Side-chain swaps in an antibody Fv against a DUF4034 protein

The starting design was an antibody Fv that sat across helices and loops of its target, a DUF4034 domain-containing protein from Betaproteobacteria.

Target: MINIGSLTLDKQDGIYASYKDPKVMQPREPSEARQAVDAWLAGDYERARELYSVCVAKAALPGAGLGPNFYLSEWARHEASIGNREAFERLFAKVFASEPDAPFWRLCYARDTWTELKDEVACHDRIGTLEALLASDRWNRTLDLAPRAYAQKIATLKAWLRGEPGGPIWP

Starting design: VH: EVQLVESGGGLVQPGGSLRLSCAASGYTLRIKDMNWVRQAPGKGLEWMGWINTGGGSTIYADSVKGRFTFSLDTSKSTAYLQMNSLRAEDTAVYYCARSAYPLILGYWGQGTLVTVSS VL: DIQMTQSPSSLSASVGDRVTITCKASQNVNIFLAWYQQKPGKAPKALIYSALFLDSGVPYRFSGSGSGTDFTLTISSLQPEDFATYYCQQNFFYKLTFGQGTKVEIK

In silico complex, binder last:
């Protein structure tokens, strides 16, 4: 099994916890997810926020494919993209309240701090928190992404902070 | 309705130059990044690279590095692809594309055809 | 660089058939694999991301599976609107790469 935030995948057979339940269909994004992105891009932020709230609520139901934190983190990134730091921090606080020891979300948080808010100092600090978590026993090395995958993505983010080339970061 | 629209394609001689535009319509937010993808006639999709002005870097595929330049005019919500030293193998439909979510390109333009022929 | 190899390159099938398309990565891409559908003269359309998850509005006859290097797209009962070319794409490594495509044609 591979953990990616609140989503657990079986490396050998795919997602067991959500996908193999006979009541769970093939996982599919709710229509509200695309609608939220479309509304955000069109500048209809209040509608987009309402749609993200629906996505989060649907993702919290038993048998949902993606967990709420995927939508909370995407929503947070959008809020950061328009300079709404208070909403960005509040939404990620919810992510960390439910998953305090998830390197995946710590990476997303650090990345968005730089790419959306342009806060170099805070980004370095959040990288430091992520590196400390990766060095600890508080996360599931056997079920999460390989430690080298996180190290590679951190190196990319550090290169960006130095103004050096590197590929996209894709948690 | 949000849309991406490419323009600027046409016939050009080998060694020539051409600039493509990718305009975002229905957007009120300024675009910070764009992917470019091309497709030669009867062939598959080729990712050409990614421009990011929001803190990430610009990345070019090896096939176009040094000849093609991406740029982004955030005030016009328009991405540009400057193509120099064009070759016959650059003949393709050129698409701009952006992610709808992380991990998938969910927004695509209709494409614009570039023909490089003597 | 990472290579994405699809099999088969083309296939002929009838409406109602079960169709299976495979995608093999030259290196481990974990679950970071997307599938696209493209009809002649049109831009690609997103189908599946993270190997398994259908994009919104995609019919449930489409399913994805796999992780690591071996991935599968399945159409459980082919419909007339499904005759198209299908592409896989990895987005784990810096240079995003597409498979060469699989053309699904009417028999």
């Amino acid at each position: 099994m591979i953990n990616i935030g609140s989503l657990t995948l079986d490396k050998q057979d795919g997602i067991y916890a959500s996908y193999k339940d006979p009541k769970v269909m093939q996982p599919r994004e709710p229509s509200e997810a695309r609608q939220a992105v479309d509304a955000w891009l069109a500048g209809d932020y209040e509608r987009a926020r309402e749609l993200y709230s629906v996505c989060v609520a649907k993702a919290a139901l038993p048998g949902a494919g993606l967990g709420p934190n995927f939508y909370l983190s995407e929503w947070a990134r959008h809020e950061a993209s328009i300079g709404n730091r208070e909403a960005f921090e509040r939404l990620f606080a919810k992510v960390f309240a439910s998953e305090p020891d998830a390197p995946f979300w710590r990476l997303c948080y650090a990345r968005d701090t730089w790419t959306e808010l342009k806060d170099e100092v805070a980004c370095h600090d959040r990288i430091g928190t992520l590196e400390a978590l990766l060095a600890s026993d508080r996360w599931n090395r056997t079920l999460d992404l390989a430690p080298r995958a996180y190290a590679q993505k951190i190196a990319t983010l550090k290169a960006w902070l130095r103004g050096e080339p590197g590929g996209p970061i894709w948690p | 309705e949000v849309q991406l629209v490419e323009s600027g394609g046409g016939l050009v001689q080998p060694g020539g130059s051409l600039r493509l535009s990718c305009a975002a319509s229905g957007y009120t937010l300024r675009i910070k990044d764009m992917n470019w993808v091309r497709q030669a006639p009867g062939k598959g999709l080729e990712w050409m690279g990614w421009i990011n002005t929001g803190g990430g870097s610009t990345i070019y595929a090896d096939s176009v590095k040094g000849r093609f330049t991406f740029s982004l005019d955030t005030s016009k919500s328009t991405a540009y692809l400057q193509m120099n030293s064009l070759r016959a193998e650059d003949t393709a439909v050129y698409y701009c594309a952006r992610s709808a979510y992380p991990l998938i390109l969910g927004y695509w333009g209709q494409g614009t055809l570039v023909t490089v022929s003597s | 660089d990472i290579q994405m190899t699809q099999s088969p390159s083309s296939l002929s099938a009838s409406v109602g058939d079960r169709v299976t398309i495979t995608c093999k990565a030259s290196q481990n891409v974990n679950i970071f694999l997307a599938w696209y559908q493209q009809k002649p003269g049109k831009a690609p359309k997103a189908l599946i991301y993270s190997a398994l998850f259908l994009d919104s509005g995609v019919p449930y006859r489409f399913s994805g599976s796999g992780s690591g290097t071996d991935f599968t797209l399945t159409i459980s009962s082919l419909q007339p609107e499904d005759f198209a070319t299908y592409y896989c794409q990895q987005n784990f490594f810096y240079k995003l790469t597409f498979g060469q495509g699989t053309k699904v044609e009417i028999k």

All structures and outcomes here were computed rather than measured, and real binding may differ. Binder residues carry H: (heavy chain) or L: (light chain), target residues have no prefix, and numbering is sequential along each chain.

CDR-H1 and CDR-H3 lay against the target helix bearing R34, V37, D38 and L41, while CDR-H2 reached W114, W160 and the P165–P168 loop. CDR-L2 ran along Q26–E29, backbone to backbone, and CDR-L3 met A149, K153 and T156. Salt bridges joined H:K32 to E116 and L:D55 to R34.

Round 1. L:L54F + L:Y94I was predicted to bind far more weakly than the start. L:L54 had rested against Q26 and R28, and L:Y94 had touched Q152 and G167 and hydrogen-bonded to T156. The variant could not be placed reliably, so its contacts offered no explanation.

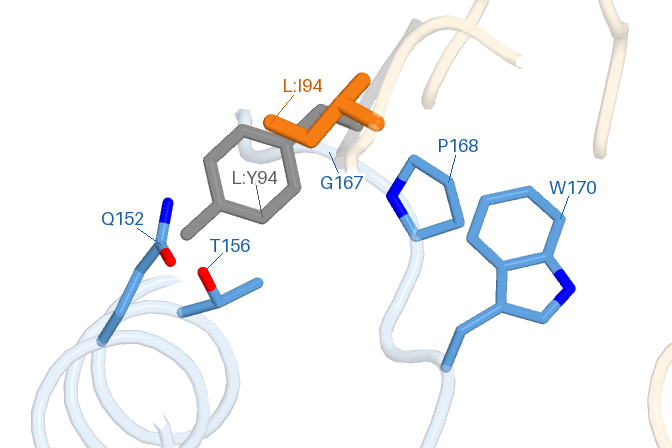
L:Y94I near Q152, T156 and G167, with the old side chain gray, the new one orange and target residues blue. Dashes in these pictures mark polar contacts in a single prediction; the text follows the consensus of the predictions, so the two can differ.

Round 2. H:Y107N underperformed the start in silico by a wide margin. The tyrosine had covered V37, D38 and L41 and hydrogen-bonded to D38. No trustworthy pose emerged with asparagine, which was probably too short and polar to cover this helix face.

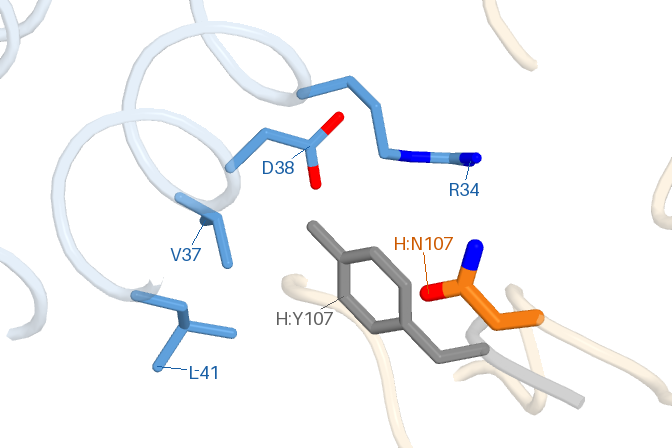
H:Y107N beside R34, V37, D38 and L41.

Round 3. L:N30S + L:L54F was a far poorer predicted binder than the start, again without a dependable pose. L:N30 had only grazed I2, I4 and L145, whereas L:L54 had paired its backbone with P27 and E29. Suspicion fell on the bulky phenylalanine shared with round 1, though it was never tried alone.

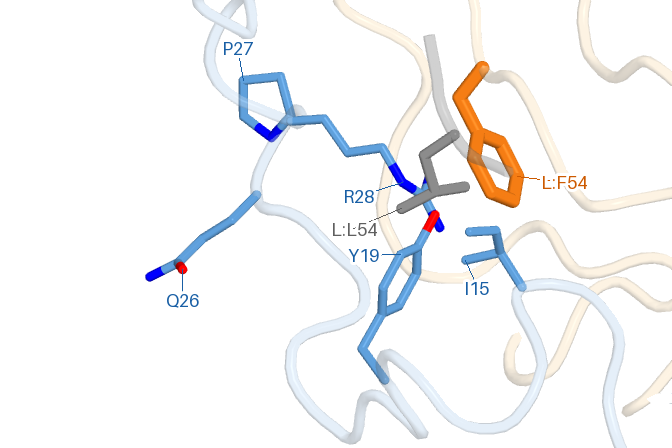
L:L54F beside Q26, P27 and R28.

Round 4. H:P102M + L:F53I outperformed the start in silico and became the running best. Proline had hardly reached W170, but the longer, flexible methionine settled against F70 and P171. Isoleucine kept the phenylalanine's contacts with P27, G65 and L66, giving up L7. Elsewhere L:F92 gained W170 and L:Y94 lost its bond to T156. Added hydrophobic burial was a plausible cause, although neither swap was isolated.

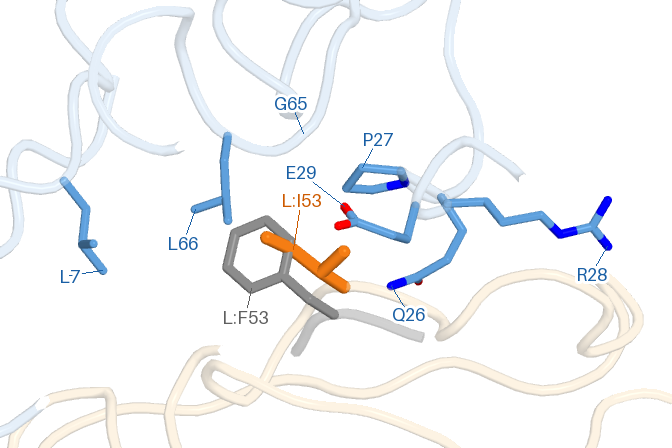
L:F53I among L7, P27, G65 and L66.

Round 5. With H:L29K + L:I53A, predicted binding was much weaker than for the running best. Lysine left the leucine's aromatic partners, W40 and Y45, for I82 and the S81 backbone. Alanine touched E29 instead of P27, G65 and L66, and the H:K32 salt bridge to E116 disappeared. Uncovering either nonpolar patch could have been costly.

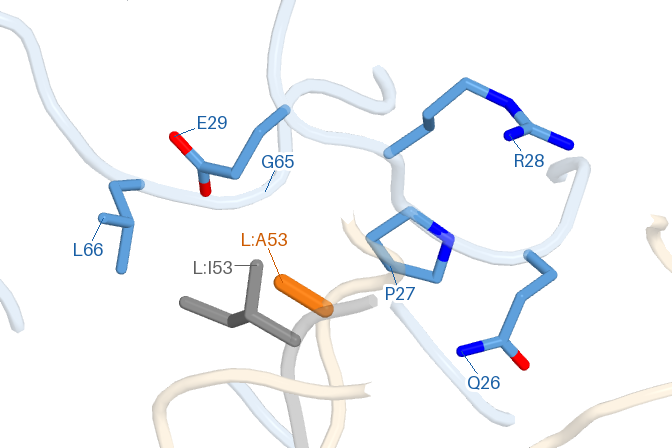
L:I53A near P27, E29, G65 and L66.

Round 6. H:G26E + L:Y94H matched the running best in silico and was not kept. Histidine touched G167 as tyrosine had. Glutamate lost the glycine's backbone hydrogen bond with A42 and found no lasting partner, while H:T28 lost its bonds to L41 and G43. A new contact between L:S65 and Y19 did not obviously explain why these losses were tolerated.

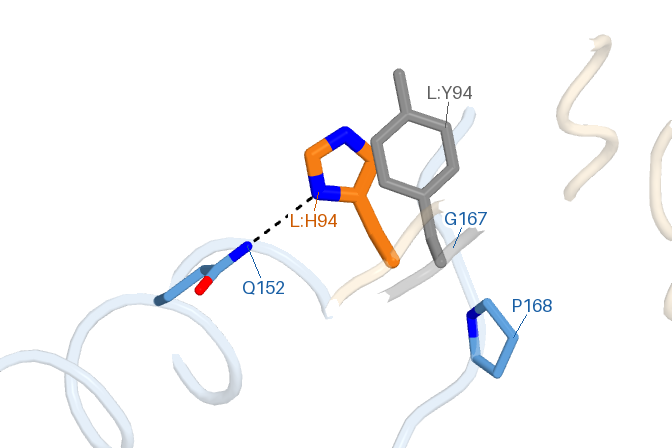
L:Y94H near Q152, G167 and P168.

Round 7. H:Y107K + L:F92Q heavily underperformed the running best in silico. Tyrosine had spanned R34, V37 and L41 and bonded to D38, whereas lysine merely brushed D38 despite its complementary charge. Glutamine retained W170 but lost the backbone hydrogen bond to K153. Together with round 2, this suggested that H:107 needed a broad ring, though the light-chain swap may have contributed.

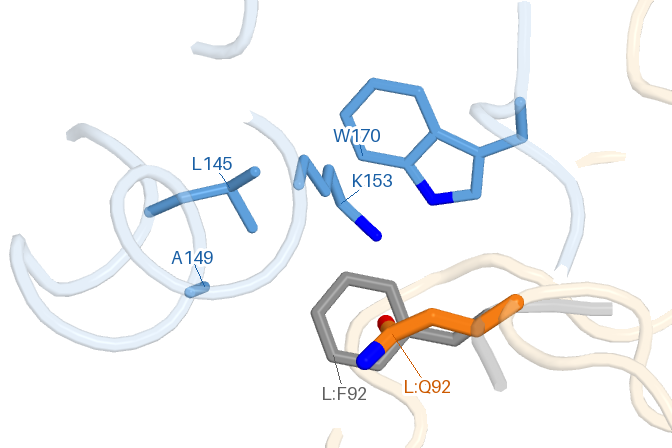
L:F92Q near L145, A149, K153 and W170.

Round 8. H:G54T + H:Y107W gave a poorer predicted binder than the running best. Threonine preserved the backbone bond to K118 and added contact with T115. Tryptophan held R34, V37 and the D38 hydrogen bond but missed L41, and H:Y101 moved from E29 and V37 to E74. The larger ring may have been only a partial substitute for tyrosine, but the threonine's share was unknown.

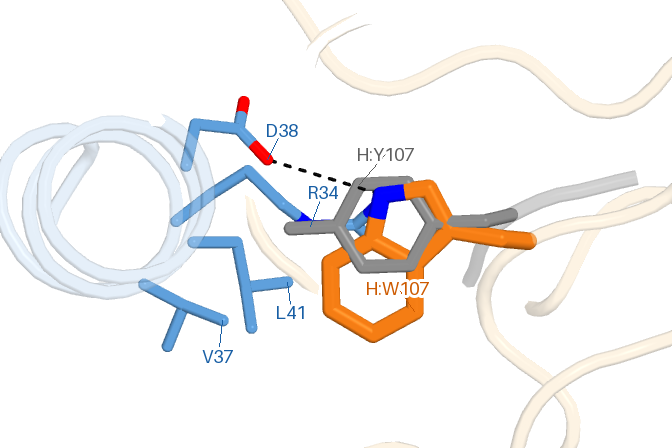
H:Y107W beside R34, V37, D38 and L41.

Round 9. L:Y94D was predicted to bind more tightly than the running best and was carried forward. Aspartate kept the G167 contact and formed a salt bridge with K153, which neutral tyrosine could not offer. H:L103 also reached P171, and H:Y101 bonded to R34. The gain belonged to this lone swap, most plausibly through charge pairing.

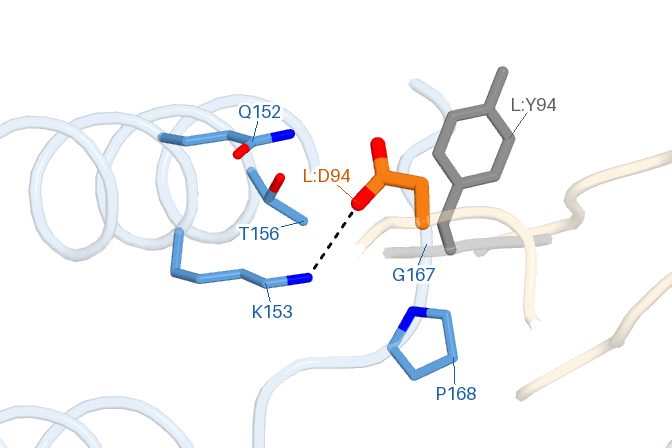
L:Y94D near K153, T156 and G167.

Round 10. H:L29H + L:I53V left predicted binding about level, and the running best stood. Histidine lay against W40 and L41, where leucine in the current model had touched I82. Valine held P27 but lost G65 and L66. These swaps were chemically milder than those of round 5 and perhaps preserved enough nonpolar cover.

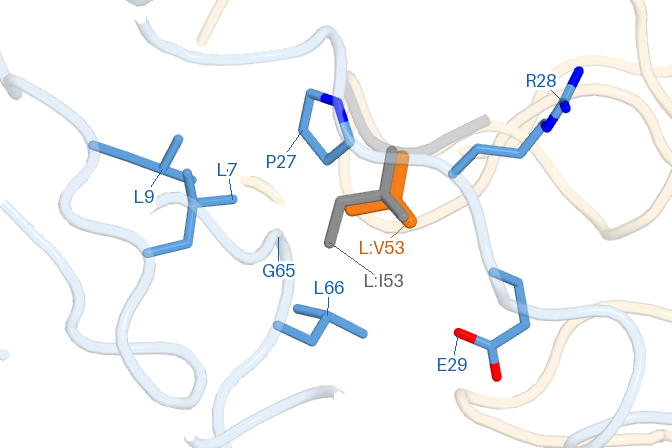
L:I53V near P27, G65 and L66.

Round 11. H:G55A + L:L52N produced a better predicted binder, which became the running best. Glycine had only skimmed W114, T115 and W160; alanine leaned on W160 and made a backbone hydrogen bond to W114. Asparagine kept the backbone bond to Q26 while shedding the leucine's contacts with L9, Y16, Y19 and P27. H:L29 regained W40 and Y45. The alanine methyl may have steadied CDR-H2, but credit could not be divided.

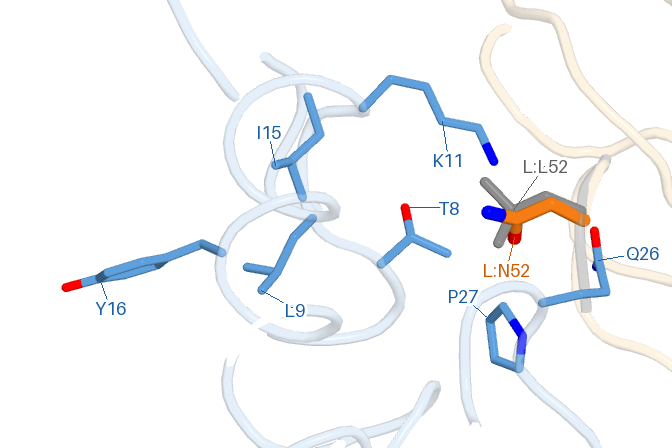
L:L52N near L9, Y16, Q26 and P27.

Round 12. L:D55G + L:F92I was predicted to bind far more weakly than the running best. Glycine gave up the R34 salt bridge and made a backbone bond to R28. Isoleucine retained L145 and the K153 bond but lost A149. The Fv shifted on the target, and even CDR-H1 lost contacts with W40, L41 and G43. The missing charge, a looser loop or the missing ring could each have mattered.

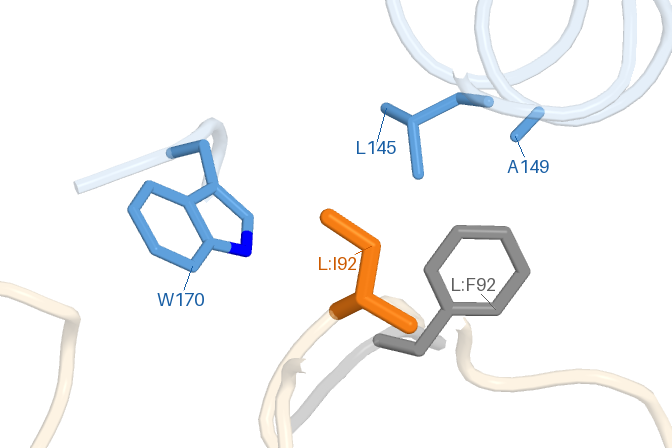
L:F92I beside L145, A149 and W170.

Round 13. H:Y101F + L:I31N performed on a par with the running best in silico and was set aside. The H:101 ring moved from E29, A33, R34 and V37 to F70, E74 and P171, perhaps an even exchange. Asparagine lost the isoleucine's contact with I4. The L:D55 salt bridge also vanished as H:Y107 bonded to R34, so loss of that bridge alone might not explain round 12.

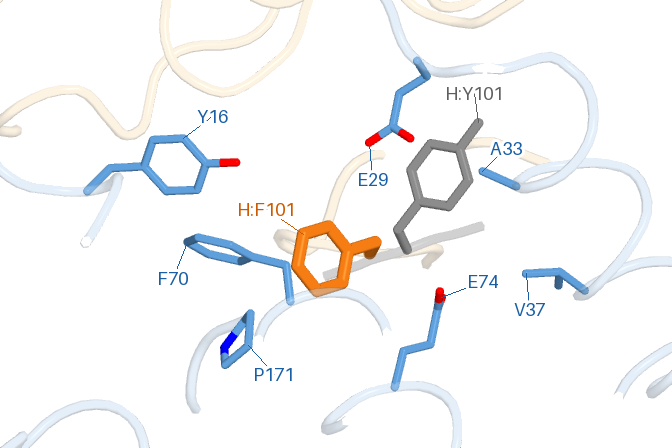
H:Y101F among E29, V37, F70, E74 and P171.

Round 14. H:S99W + H:M102W made no clear difference to predicted binding and was not adopted. H:W99 touched P171 as serine had. H:W102 kept the methionine's F70 and F104 contacts but lost W170 and the backbone bond to E74. The extra bulk fitted but found no new partners.

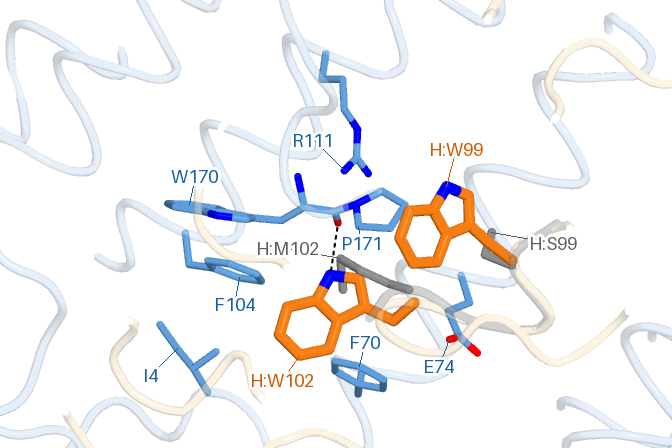
H:S99W + H:M102W near F70, F104, W170 and P171.

Round 15. L:L54Q roughly tied with the running best in silico, so leucine stayed. Glutamine preserved the Q26 and R28 contacts and the backbone pairing with P27 and E29. An added hydrogen bond to R28 brought no evident benefit, suggesting that the backbone did much of the work here.

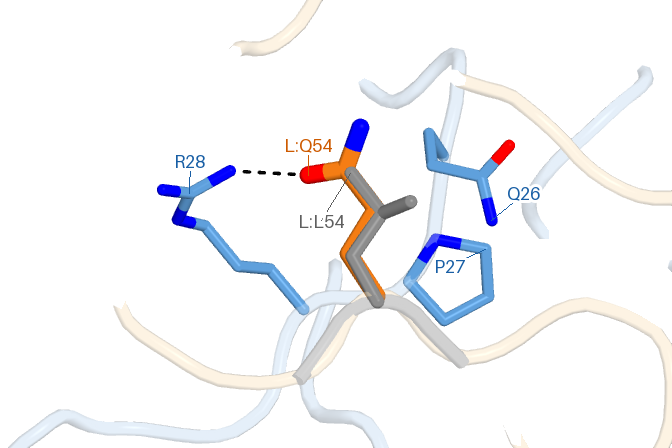
L:L54Q beside Q26, P27 and R28.

Round 16. H:A100V + L:L54V was a comparable predicted binder and did not replace the running best. H:V100 added V37 to the alanine's R34 contact, while H:M102 lost F70 and H:L103 lost W170, possibly cancelling the gain. L:V54 reproduced the leucine's contacts, backbone pairing included.

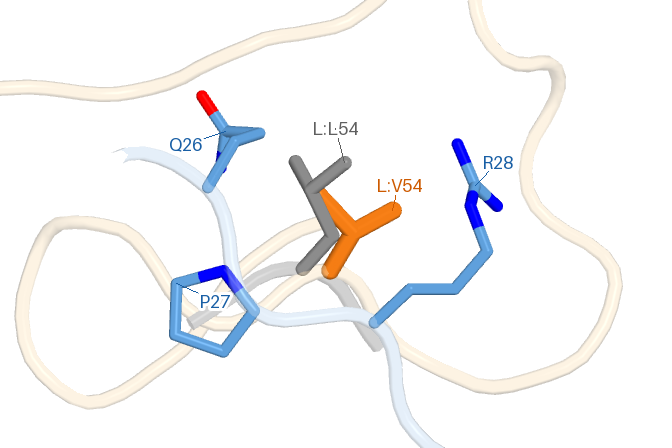
L:L54V beside Q26, P27 and R28.

The best design overall came from round 11 and carried H:G55A + H:P102M + L:L52N + L:F53I + L:Y94D. It was predicted to bind far more tightly than the start.

Final design: VH: EVQLVESGGGLVQPGGSLRLSCAASGYTLRIKDMNWVRQAPGKGLEWMGWINTGAGSTIYADSVKGRFTFSLDTSKSTAYLQMNSLRAEDTAVYYCARSAYMLILGYWGQGTLVTVSS VL: DIQMTQSPSSLSASVGDRVTITCKASQNVNIFLAWYQQKPGKAPKALIYSANILDSGVPYRFSGSGSGTDFTLTISSLQPEDFATYYCQQNFFDKLTFGQGTKVEIK

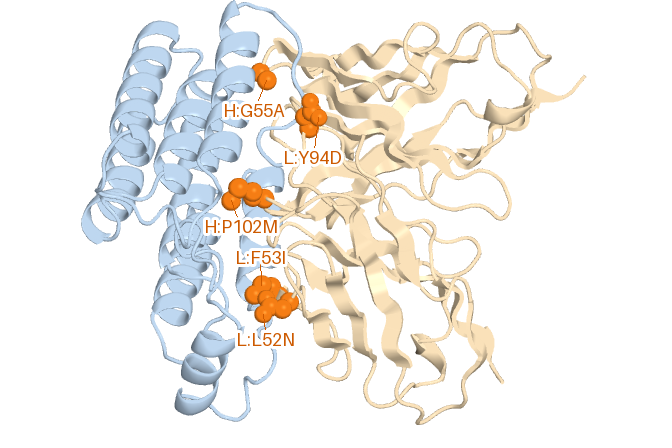
The whole final complex, with the target pale blue, the binder pale orange and side chains that differ from the start as orange spheres.

On the R34–L41 helix, the predictions favored tyrosine at H:107, combining a flat nonpolar face with a hydrogen bond to D38. Asparagine there was strongly disfavored, and designs carrying lysine or tryptophan also fell behind. Along Q26–E29, they favored intact backbone pairing at L:54, which accepted leucine, glutamine or valine, whereas both designs with phenylalanine fared badly. The clearest predicted gain was an acid at L:94 near K153, although its salt bridge did not persist in the final model.

Less certainly, because the swaps came in pairs, the predictions favored a sizeable hydrophobic residue at H:102 against F70 and F104, a branched aliphatic one at L:53 against P27, and alanine at H:55 by W160 together with asparagine at L:52. They also favored keeping L:D55 opposite R34 and L:F92 beside L145 and A149, and avoiding lysine at H:29 combined with alanine at L:53. Extra bulk in CDR-H3 at H:99, H:100 and H:102 brought no further predicted gain.